# Fitting a Nanobody to Shikimate Kinase, One Substitution at a Time

The target is shikimate kinase from a member of the Bacteroidota, an enzyme of the pathway that makes aromatic amino acids. The binder is a nanobody, a single antibody domain that reaches its target mainly through three loops, CDR1, CDR2 and CDR3.

Target, shikimate kinase: MRIFLLGYMGTGKTYWGKLWAARHGMDFFDLDHEIERNAGMTIREMFEKHGESFFREKEKEALYQFKNKNDFILSTGGGTPCFFDNMQWMNDNGITIYLNTSVQVLAERLTKEKDHRPLIKNLTNEELIPFIENNINKRNKFYIQSGVILNTETIAEDTFEQIMRKYV

Starting binder, nanobody: EVQLVESGGGLVQAGGSLRLSCAASGSDFGENLNRWYRQAPGKQRELVASITVNGSTRYVDSVKGRFTISRDNAENTLYLQMNSLKPEDTAVYYCWDLGNTDYGIEYWGQGTQVTVSS

Folding the sequences together gives this model.
Amino acid sequence: MRIFLLGYMGTGKTYWGKLWAARHGMDFFDLDHEIERNAGMTIREMFEKHGESFFREKEKEALYQFKNKNDFILSTGGGTPCFFDNMQWMNDNGITIYLNTSVQVLAERLTKEKDHRPLIKNLTNEELIPFIENNINKRNKFYIQSGVILNTETIAEDTFEQIMRKYV
Amino acid sequence: EVQLVESGGGLVQAGGSLRLSCAASGSDFGENLNRWYRQAPGKQRELVASITVNGSTRYVDSVKGRFTISRDNAENTLYLQMNSLKPEDTAVYYCWDLGNTDYGIEYWGQGTQVTVSS
């Protein structure tokens, strides 16, 4: 079984992904980590030295290597579904789960994490909310193509088991 | 890659005006957040003004009512209109762009000198 977690930063992809993987004897992977491992450099270095197109090619390559794996939950980057055929590839090769969190809750979480996130450490709440909204709005047409859409505020103890039963 | 090039700095008498421009080349300019920063001699770099994707603006108190940030997305250009300039405004002014939101990729210009004489 292959599970792909989609959503913006702060939606809990790592938290839920690790929890569900441990509970069900599955491997957990972070696509950003796999990209960096494959390229031998950080994502920041890729953008600075080679630009976004290079990074997006490396992202596609790392994602498609998962065709050779099974029994995993993969946390994808917030932009991963938006490039190449990545969204369709994930839908063809496993179960896509969009973790949908309200903009208000995301802003609250990201404000608390500011010192650990270079992107947002100096953003005010007035700057952060339009930033989150704009990025989600641009990506929504890809996220809604997910096989499963979860409202993260209402995840129940058996939510993941119900999803797994649907796909056997 | 994004390149940011500031222009419009120079020497001006107190009470005068300058308009700074920041021309961007590359993709994604103005899609998230843009700012002007400044650094006076012997001081740390400080935020001057911000403009969001939706056009909302914020200013440091020392420049409110005197400076105006604006952005022309069609021309990929950020502006800072500086009026009623004071000697305390003397600094190198930097253009800043939040280039990629997922990974915190920031782009900086090389700066333009603004000198305000008494």

Residues are numbered sequentially along each chain as shown, not by an antibody scheme. Every structure and every binding effect described here is computed; none has been measured.

## The site

The target surface is mixed. Leu119, Ile120, Leu123 and Phe131 offer nonpolar contact, with Met9 nearby. Glu126 and Glu127 supply negative charge, while Arg44, Arg56, Lys138 and Arg139 supply positive charge. Phe47 and Phe55 form an aromatic area beside Asp32 and Ile43.

In the starting model, the binder's CDR1 places Glu31 against the target's Lys138 and Arg35 against Glu127, both as salt bridges. In CDR2, Ser50 hydrogen-bonds to Glu127 and Val53 touches Asn134. In CDR3, Leu98 meets Leu119 and Phe131, Asp102 pairs with Arg139, Tyr103 sits among Asp32, Ile43, Phe47 and Phe55, and Ile105 rests on Arg44 and Phe47.

Each round makes one substitution in the running best and compares the result with it. A useful exercise is to guess the outcome from each heading before reading on.

## Glycine 104 to leucine

The predicted effect of glycine 104 to leucine on binding is favorable, and the new design becomes the running best. Residue 104 is in CDR3. As glycine, it has no side chain to offer and contributes a backbone hydrogen bond to the target's Arg44. As leucine, it loses that bond but touches Met9, Ile120 and Phe131. The likely reason for the gain is that a nonpolar side chain now covers nonpolar target surface. Binder Thr101 also loses its contacts with Asn135, a cost the model evidently outweighs.

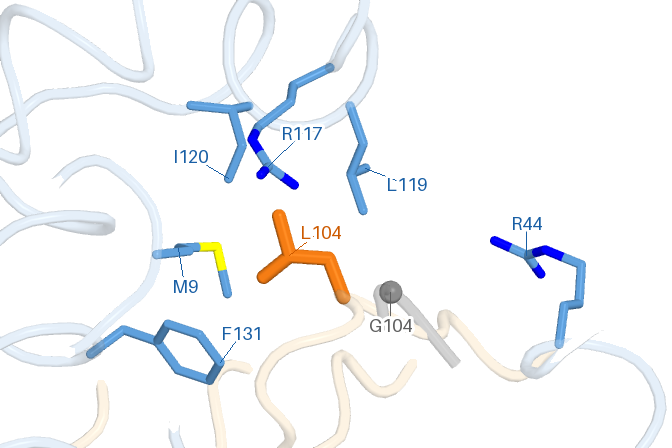
Glycine 104 to leucine, with the old residue in gray, the new one in orange and target residues including Met9, Ile120 and Phe131 in blue. Dashes in these pictures mark polar contacts in a single prediction; the description keeps to bonds found in a majority of the models.

## Leucine 33 to histidine

Per the model, leucine 33 to histidine probably lowers affinity for the target by a large margin, so the running best stays as it was. Residue 33, in CDR1, lies against the target's Glu127 as leucine. Histidine keeps that contact, adds Phe131, and forms a side-chain hydrogen bond to the backbone of Glu127. Elsewhere, binder Arg58 even gains a salt bridge with Glu126. The contact list therefore does not explain the loss. One possible reason is that a polar ring is a poorer fit than leucine in a partly nonpolar setting.

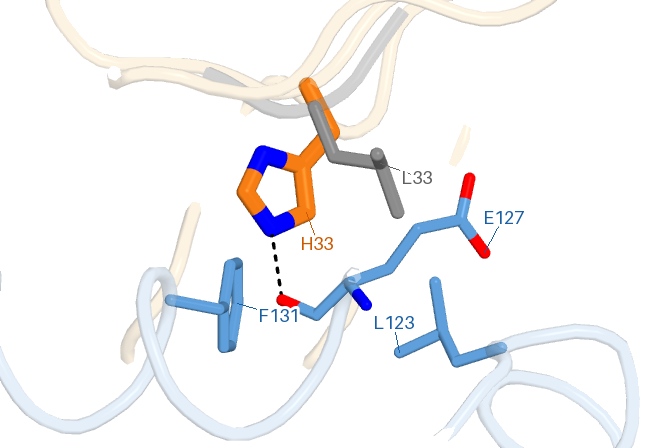
Leucine 33 to histidine, shown with target residues Leu123, Glu127 and Phe131.

## Valine 53 to histidine

If valine 53 to histidine is engineered into this binder, the target is predicted to find it a looser partner, and the substitution is not carried forward. Valine 53, in CDR2, touches the target's Pro130, Phe131 and Asn134. Histidine keeps only Asn134. Binder Thr101 regains its contact and hydrogen bond with Asn135, but this does not make up the difference. The loss plausibly reflects the missing nonpolar contact with Pro130 and Phe131.

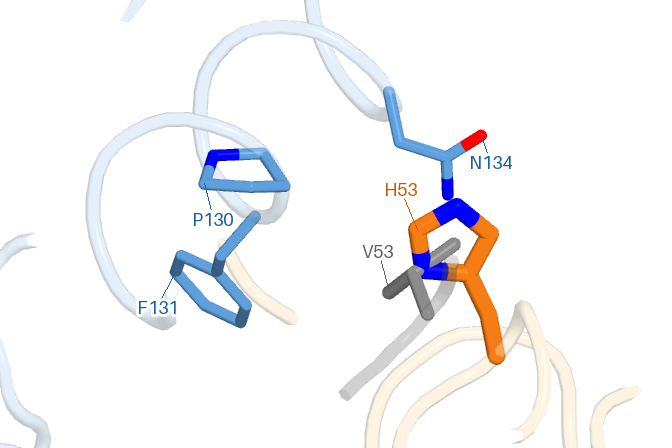
Valine 53 to histidine, shown with target residues Pro130, Phe131 and Asn134.

## Phenylalanine 29 to leucine

The predicted effect of phenylalanine 29 to leucine on binding is neutral, and the running best is kept. Residue 29 belongs to CDR1 but has no steady contact with the target, either as phenylalanine or as leucine. Both side chains are nonpolar, so exchanging them away from the interface would be expected to change little.

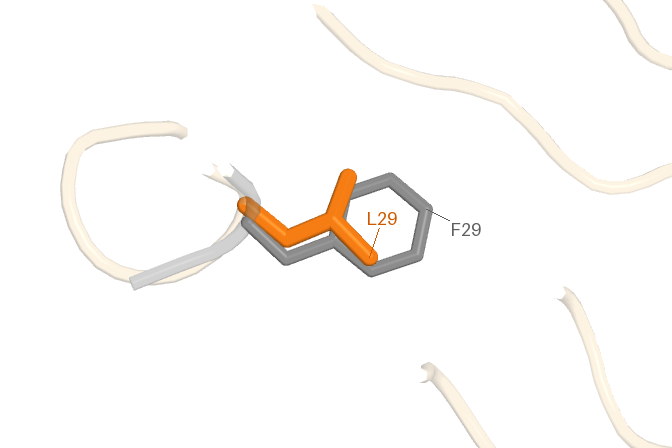
Phenylalanine 29 to leucine, at a position with no target residue close enough to be drawn.

## Asparagine 100 to serine

Per the model, asparagine 100 to serine probably does not alter affinity for the target, and the running best does not change. In CDR3, asparagine 100 hydrogen-bonds to the target's Asn135. The shorter serine loses that bond and makes only slight contact with Phe131. Since the prediction hardly moves, the inference is that this polar bond contributes little to the modelled binding.

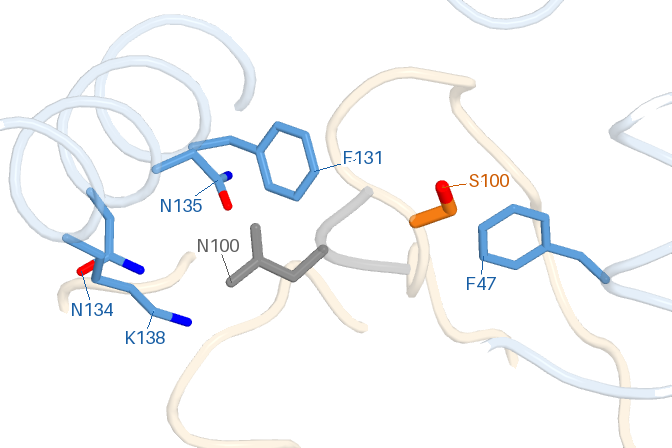
Asparagine 100 to serine, shown with target residues including Phe131 and Asn135.

## Tyrosine 103 to phenylalanine

If tyrosine 103 to phenylalanine is engineered into this binder, the target is expected to find it an essentially unchanged partner, so the running best stands. Tyrosine 103, in CDR3, touches the target's Asp32, Ile43, Phe47 and Phe55, and hydrogen-bonds to Asp32. Phenylalanine lacks the hydroxyl group and loses the bond, but keeps all four contacts. This suggests that the aromatic ring matters more here than the hydroxyl, although no nonaromatic residue is tried.

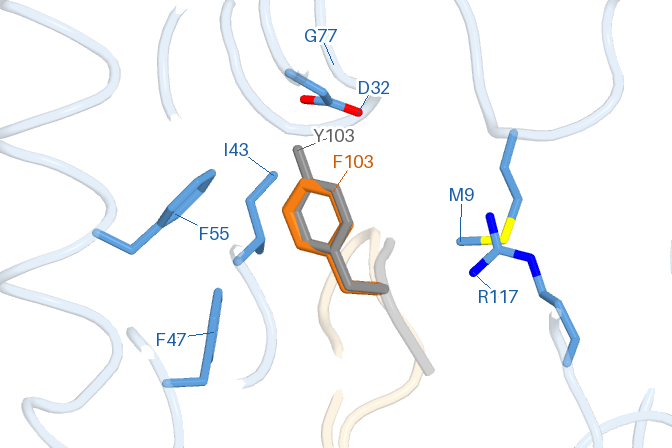
Tyrosine 103 to phenylalanine, shown with target residues including Asp32, Ile43, Phe47 and Phe55.

## Arginine 58 to isoleucine

The predicted effect of arginine 58 to isoleucine on binding is favorable, and this design becomes the running best, now carrying leucine 104 and isoleucine 58. Arginine 58, in CDR2, lies near two target glutamates, yet in the running best it makes only a glancing contact with Thr124. Isoleucine instead rests against Glu126 and Glu127, and binder Ser50 gains contact with Glu127 as well. The likely benefit is steady contact where the arginine had almost none; a charge that suits the neighborhood on paper helps little if it is not engaged.

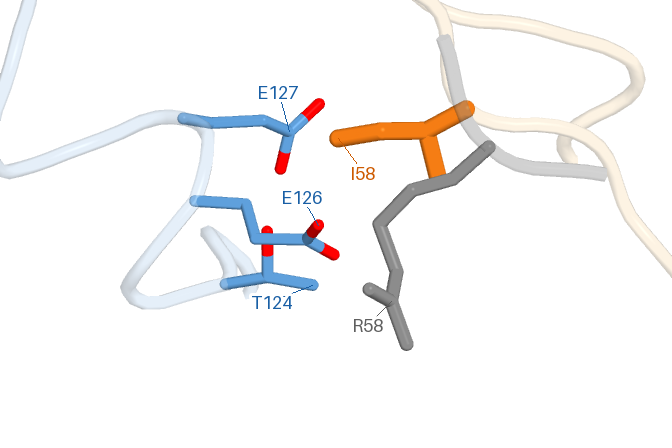
Arginine 58 to isoleucine, shown with target residues Thr124, Glu126 and Glu127.

## Isoleucine 105 to glutamate

Per the model, isoleucine 105 to glutamate probably lowers affinity for the target severely, and it is not carried forward. Isoleucine 105, in CDR3, lies against the target's Arg44 and Phe47. With glutamate, the model no longer settles on a reliable placement at the interface, so no new contacts can be read. Glutamate's charge is opposite to that of Arg44, but a plausible reason for the loss is that a charged group is a poor substitute for a nonpolar one beside Phe47.

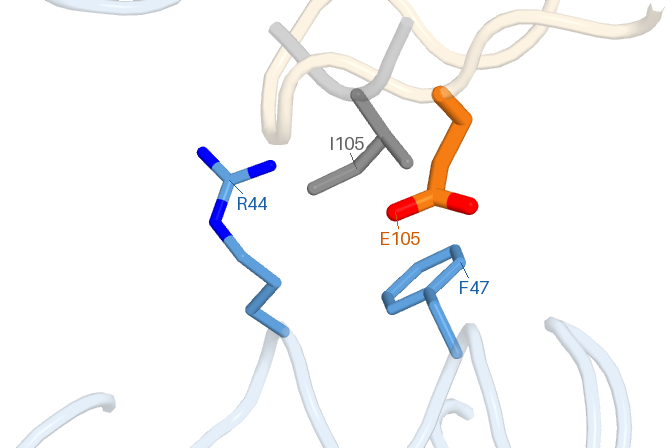
Isoleucine 105 to glutamate, shown with target residues Arg44 and Phe47.

## Isoleucine 58 to valine

If isoleucine 58 to valine is engineered into this binder, the target is predicted to find it a much looser partner, and the running best keeps its isoleucine. The two side chains are both nonpolar, but valine is one carbon smaller. It still touches the target's Glu126 and no longer reaches Glu127. Binder Val53 also loses contact with Phe131. The reduced reach is a reasonable explanation, though the size of the drop is surprising for so small a change.

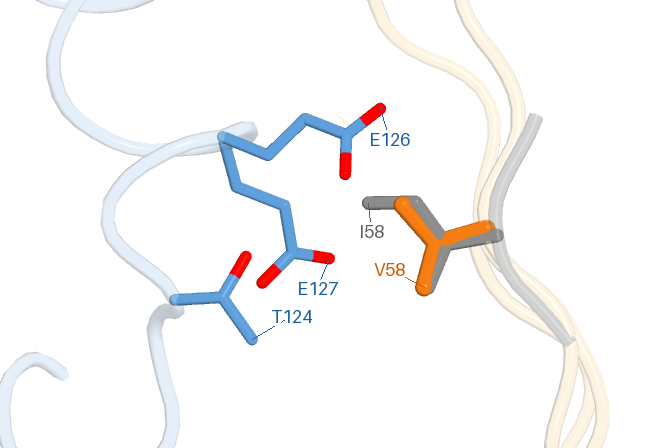
Isoleucine 58 to valine, shown with target residues Thr124, Glu126 and Glu127.

## Leucine 98 to lysine

The predicted effect of leucine 98 to lysine on binding is strongly detrimental, and the running best is retained. Leucine 98, in CDR3, touches the target's Leu119 and Phe131. Lysine keeps Phe131, adds Leu123, and hydrogen-bonds through its side chain to the backbone of Leu119. Around it, Val53 loses Phe131, Asn54 loses Pro130, and Leu104 trades Met9 for Pro118. The probable problem is a positive charge placed among nonpolar residues, which one hydrogen bond does not repay.

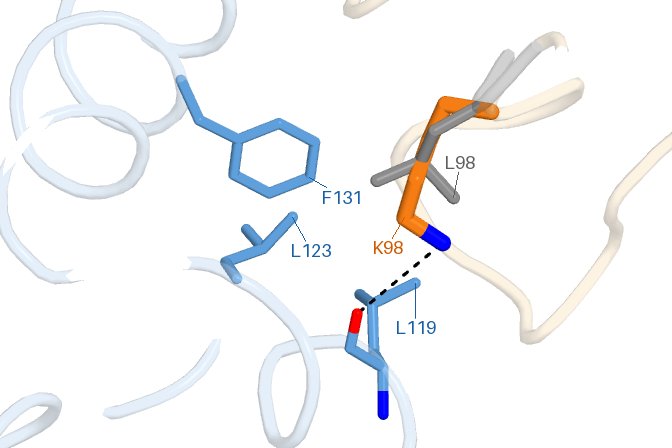
Leucine 98 to lysine, shown with target residues Leu119, Leu123 and Phe131.

## Valine 53 to proline

Per the model, valine 53 to proline probably lowers affinity for the target by a wide margin, and valine stays in the running best. Proline keeps contact with the target's Asn134 but loses Phe131, while binder Leu104 gains Leu119. Proline is nonpolar, so polarity cannot be the cause. As with histidine at this position, contact with Phe131 disappears, which may account for part of the loss.

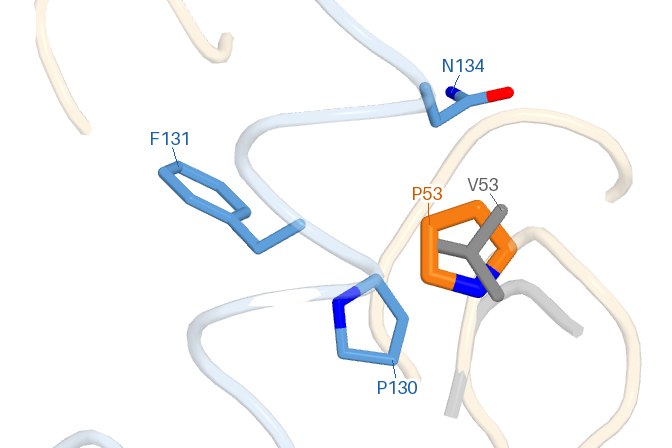
Valine 53 to proline, shown with target residues Pro130, Phe131 and Asn134.

## Leucine 98 to arginine

If leucine 98 to arginine is engineered into this binder, the target is predicted to find it a far looser partner, and the running best is unchanged. Arginine keeps contact with the target's Leu119 and hydrogen-bonds through its side chain to that residue's backbone, but loses Phe131. Leu104 also gives up Met9 and Ile120, and Val53 gives up Phe131, while Thr52 gains Pro130. The inference matches that for lysine: a charged side chain is poorly suited to this nonpolar patch.

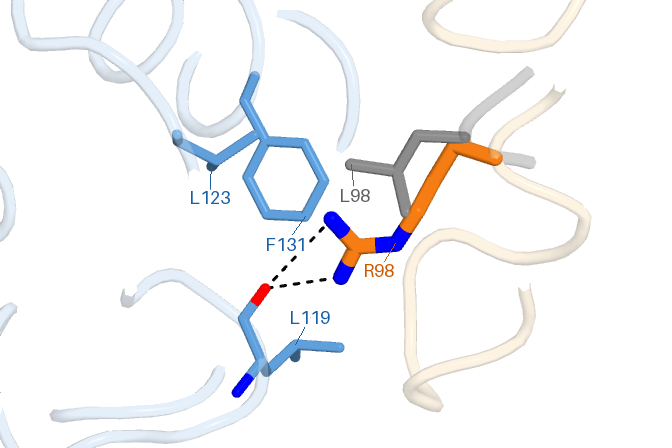
Leucine 98 to arginine, shown with target residues Leu119, Leu123 and Phe131.

## Arginine 35 to tyrosine

The predicted effect of arginine 35 to tyrosine on binding is strongly detrimental, so arginine remains. Arginine 35, in CDR1, forms a salt bridge with the target's Glu127 and a side-chain hydrogen bond to the backbone of Asn122. Tyrosine hydrogen-bonds to Glu127 and touches Leu123, but it carries no positive charge to pair with the glutamate. That lost pairing is the likeliest reason. Ser50, Ile58 and Leu98 each lose a contact too, and a new one between Trp108 and Leu119 does not compensate.

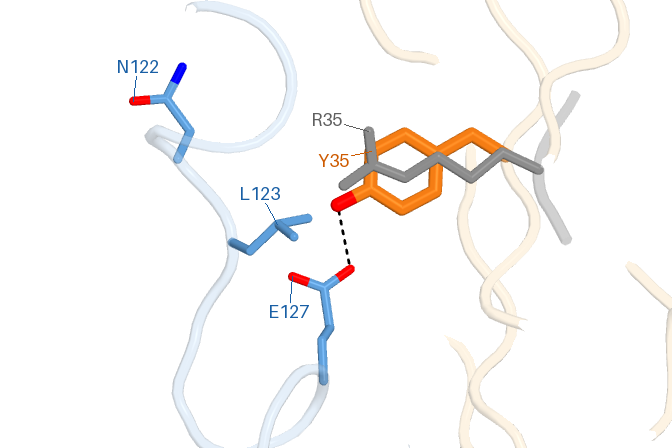
Arginine 35 to tyrosine, shown with target residues Asn122, Leu123 and Glu127.

## Aspartate 102 to glutamate

Per the model, aspartate 102 to glutamate probably lowers affinity for the target, and the running best is kept. In CDR3, aspartate 102 forms salt bridges with the target's Arg56 and Arg139, touches Gly78, and hydrogen-bonds to the backbone of Gly79. Glutamate preserves all of this and adds a bond to the backbone of Gly78. However, its longer side chain also brings negative charge close to the target's Glu59, and that repulsion may explain the loss. Val53 again loses Phe131.

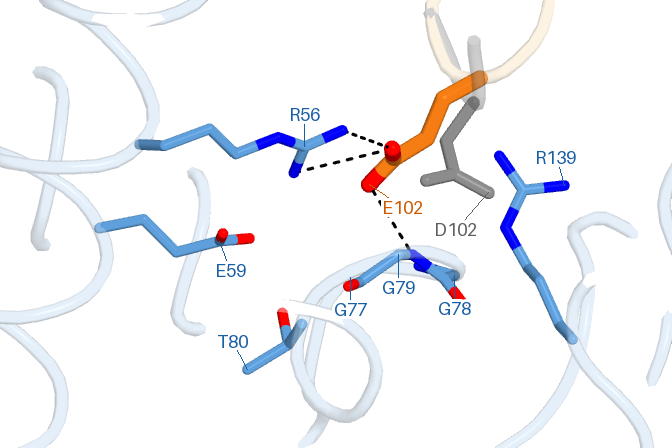
Aspartate 102 to glutamate, shown with target residues including Arg56, Glu59, Gly78, Gly79 and Arg139.

## Leucine 33 to tryptophan

If leucine 33 to tryptophan is engineered into this binder, the target is predicted to find it a much looser partner, and leucine is retained. In the running best, leucine 33 touches the target's Leu123, Glu127 and Phe131. Tryptophan loses Leu123. Ser50 and Thr52 both lose Glu127, and Val53 loses Phe131, while Leu104 gains Leu119. A plausible reason is that the much bulkier side chain disturbs its neighbors.

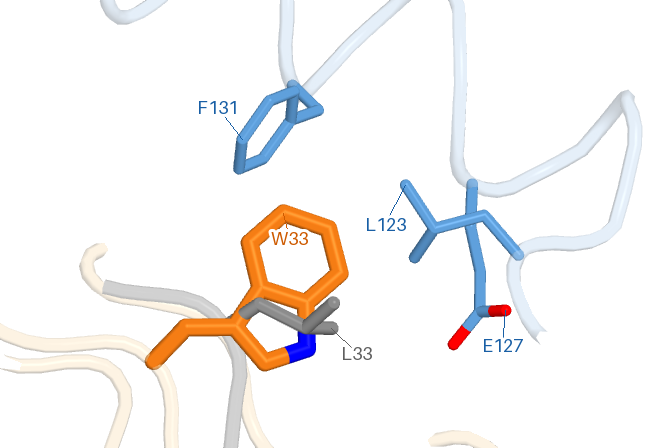
Leucine 33 to tryptophan, shown with target residues Leu123, Glu127 and Phe131.

## The final design

The overall best is the starting nanobody with glycine 104 to leucine and arginine 58 to isoleucine. It is predicted to bind far better than the start, and its modelled interface is confident.

Final binder, nanobody: EVQLVESGGGLVQAGGSLRLSCAASGSDFGENLNRWYRQAPGKQRELVASITVNGSTIYVDSVKGRFTISRDNAENTLYLQMNSLKPEDTAVYYCWDLGNTDYLIEYWGQGTQVTVSS

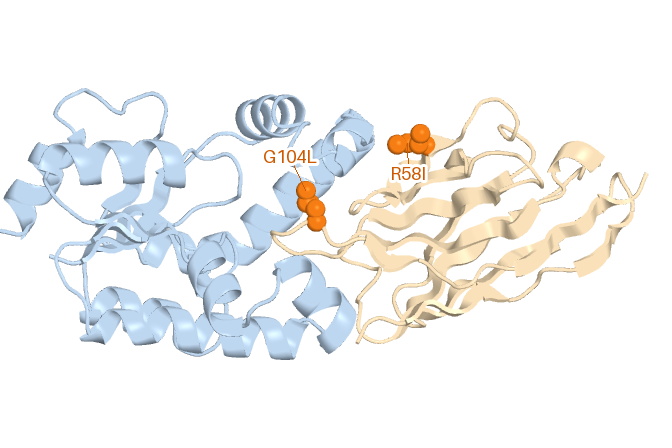
The whole final complex, with the target in pale blue, the binder in pale orange and the side chains that differ from the start as orange spheres.

## What this target wants from a binder

The predictions favor nonpolar side chains of the right size around Leu119, Leu123 and Phe131. Leucine is preferred at binder position 98, where lysine and arginine both fare far worse, and at position 33, where neither polar histidine nor bulky tryptophan serves. Leucine at 104 improves on glycine by reaching Met9, Ile120 and Phe131. Valine suits position 53; histidine and proline both lose Phe131 there.

At position 58, beside Glu126 and Glu127, isoleucine is favored over both arginine and the slightly smaller valine. At position 105, a nonpolar residue is favored over glutamate beside Arg44 and Phe47.

Charge is favored where it is directly paired. Arginine 35 answers Glu127, and aspartate 102 answers Arg56 and Arg139, with glutamate apparently too long. Glutamate 31 pairs with Lys138 in the final model, but it is never varied, so its importance is untested.

Some positions are tolerant. An aromatic ring at 103 seems sufficient with or without its hydroxyl, and asparagine 100 and phenylalanine 29 each accept the one replacement tried.

The changes to avoid, on these predictions, are charge in the nonpolar patch, loss of the charge at 35, and size changes at well-fitted positions. A new hydrogen bond is weak evidence of improvement: several substitutions gain one and are still predicted to bind worse.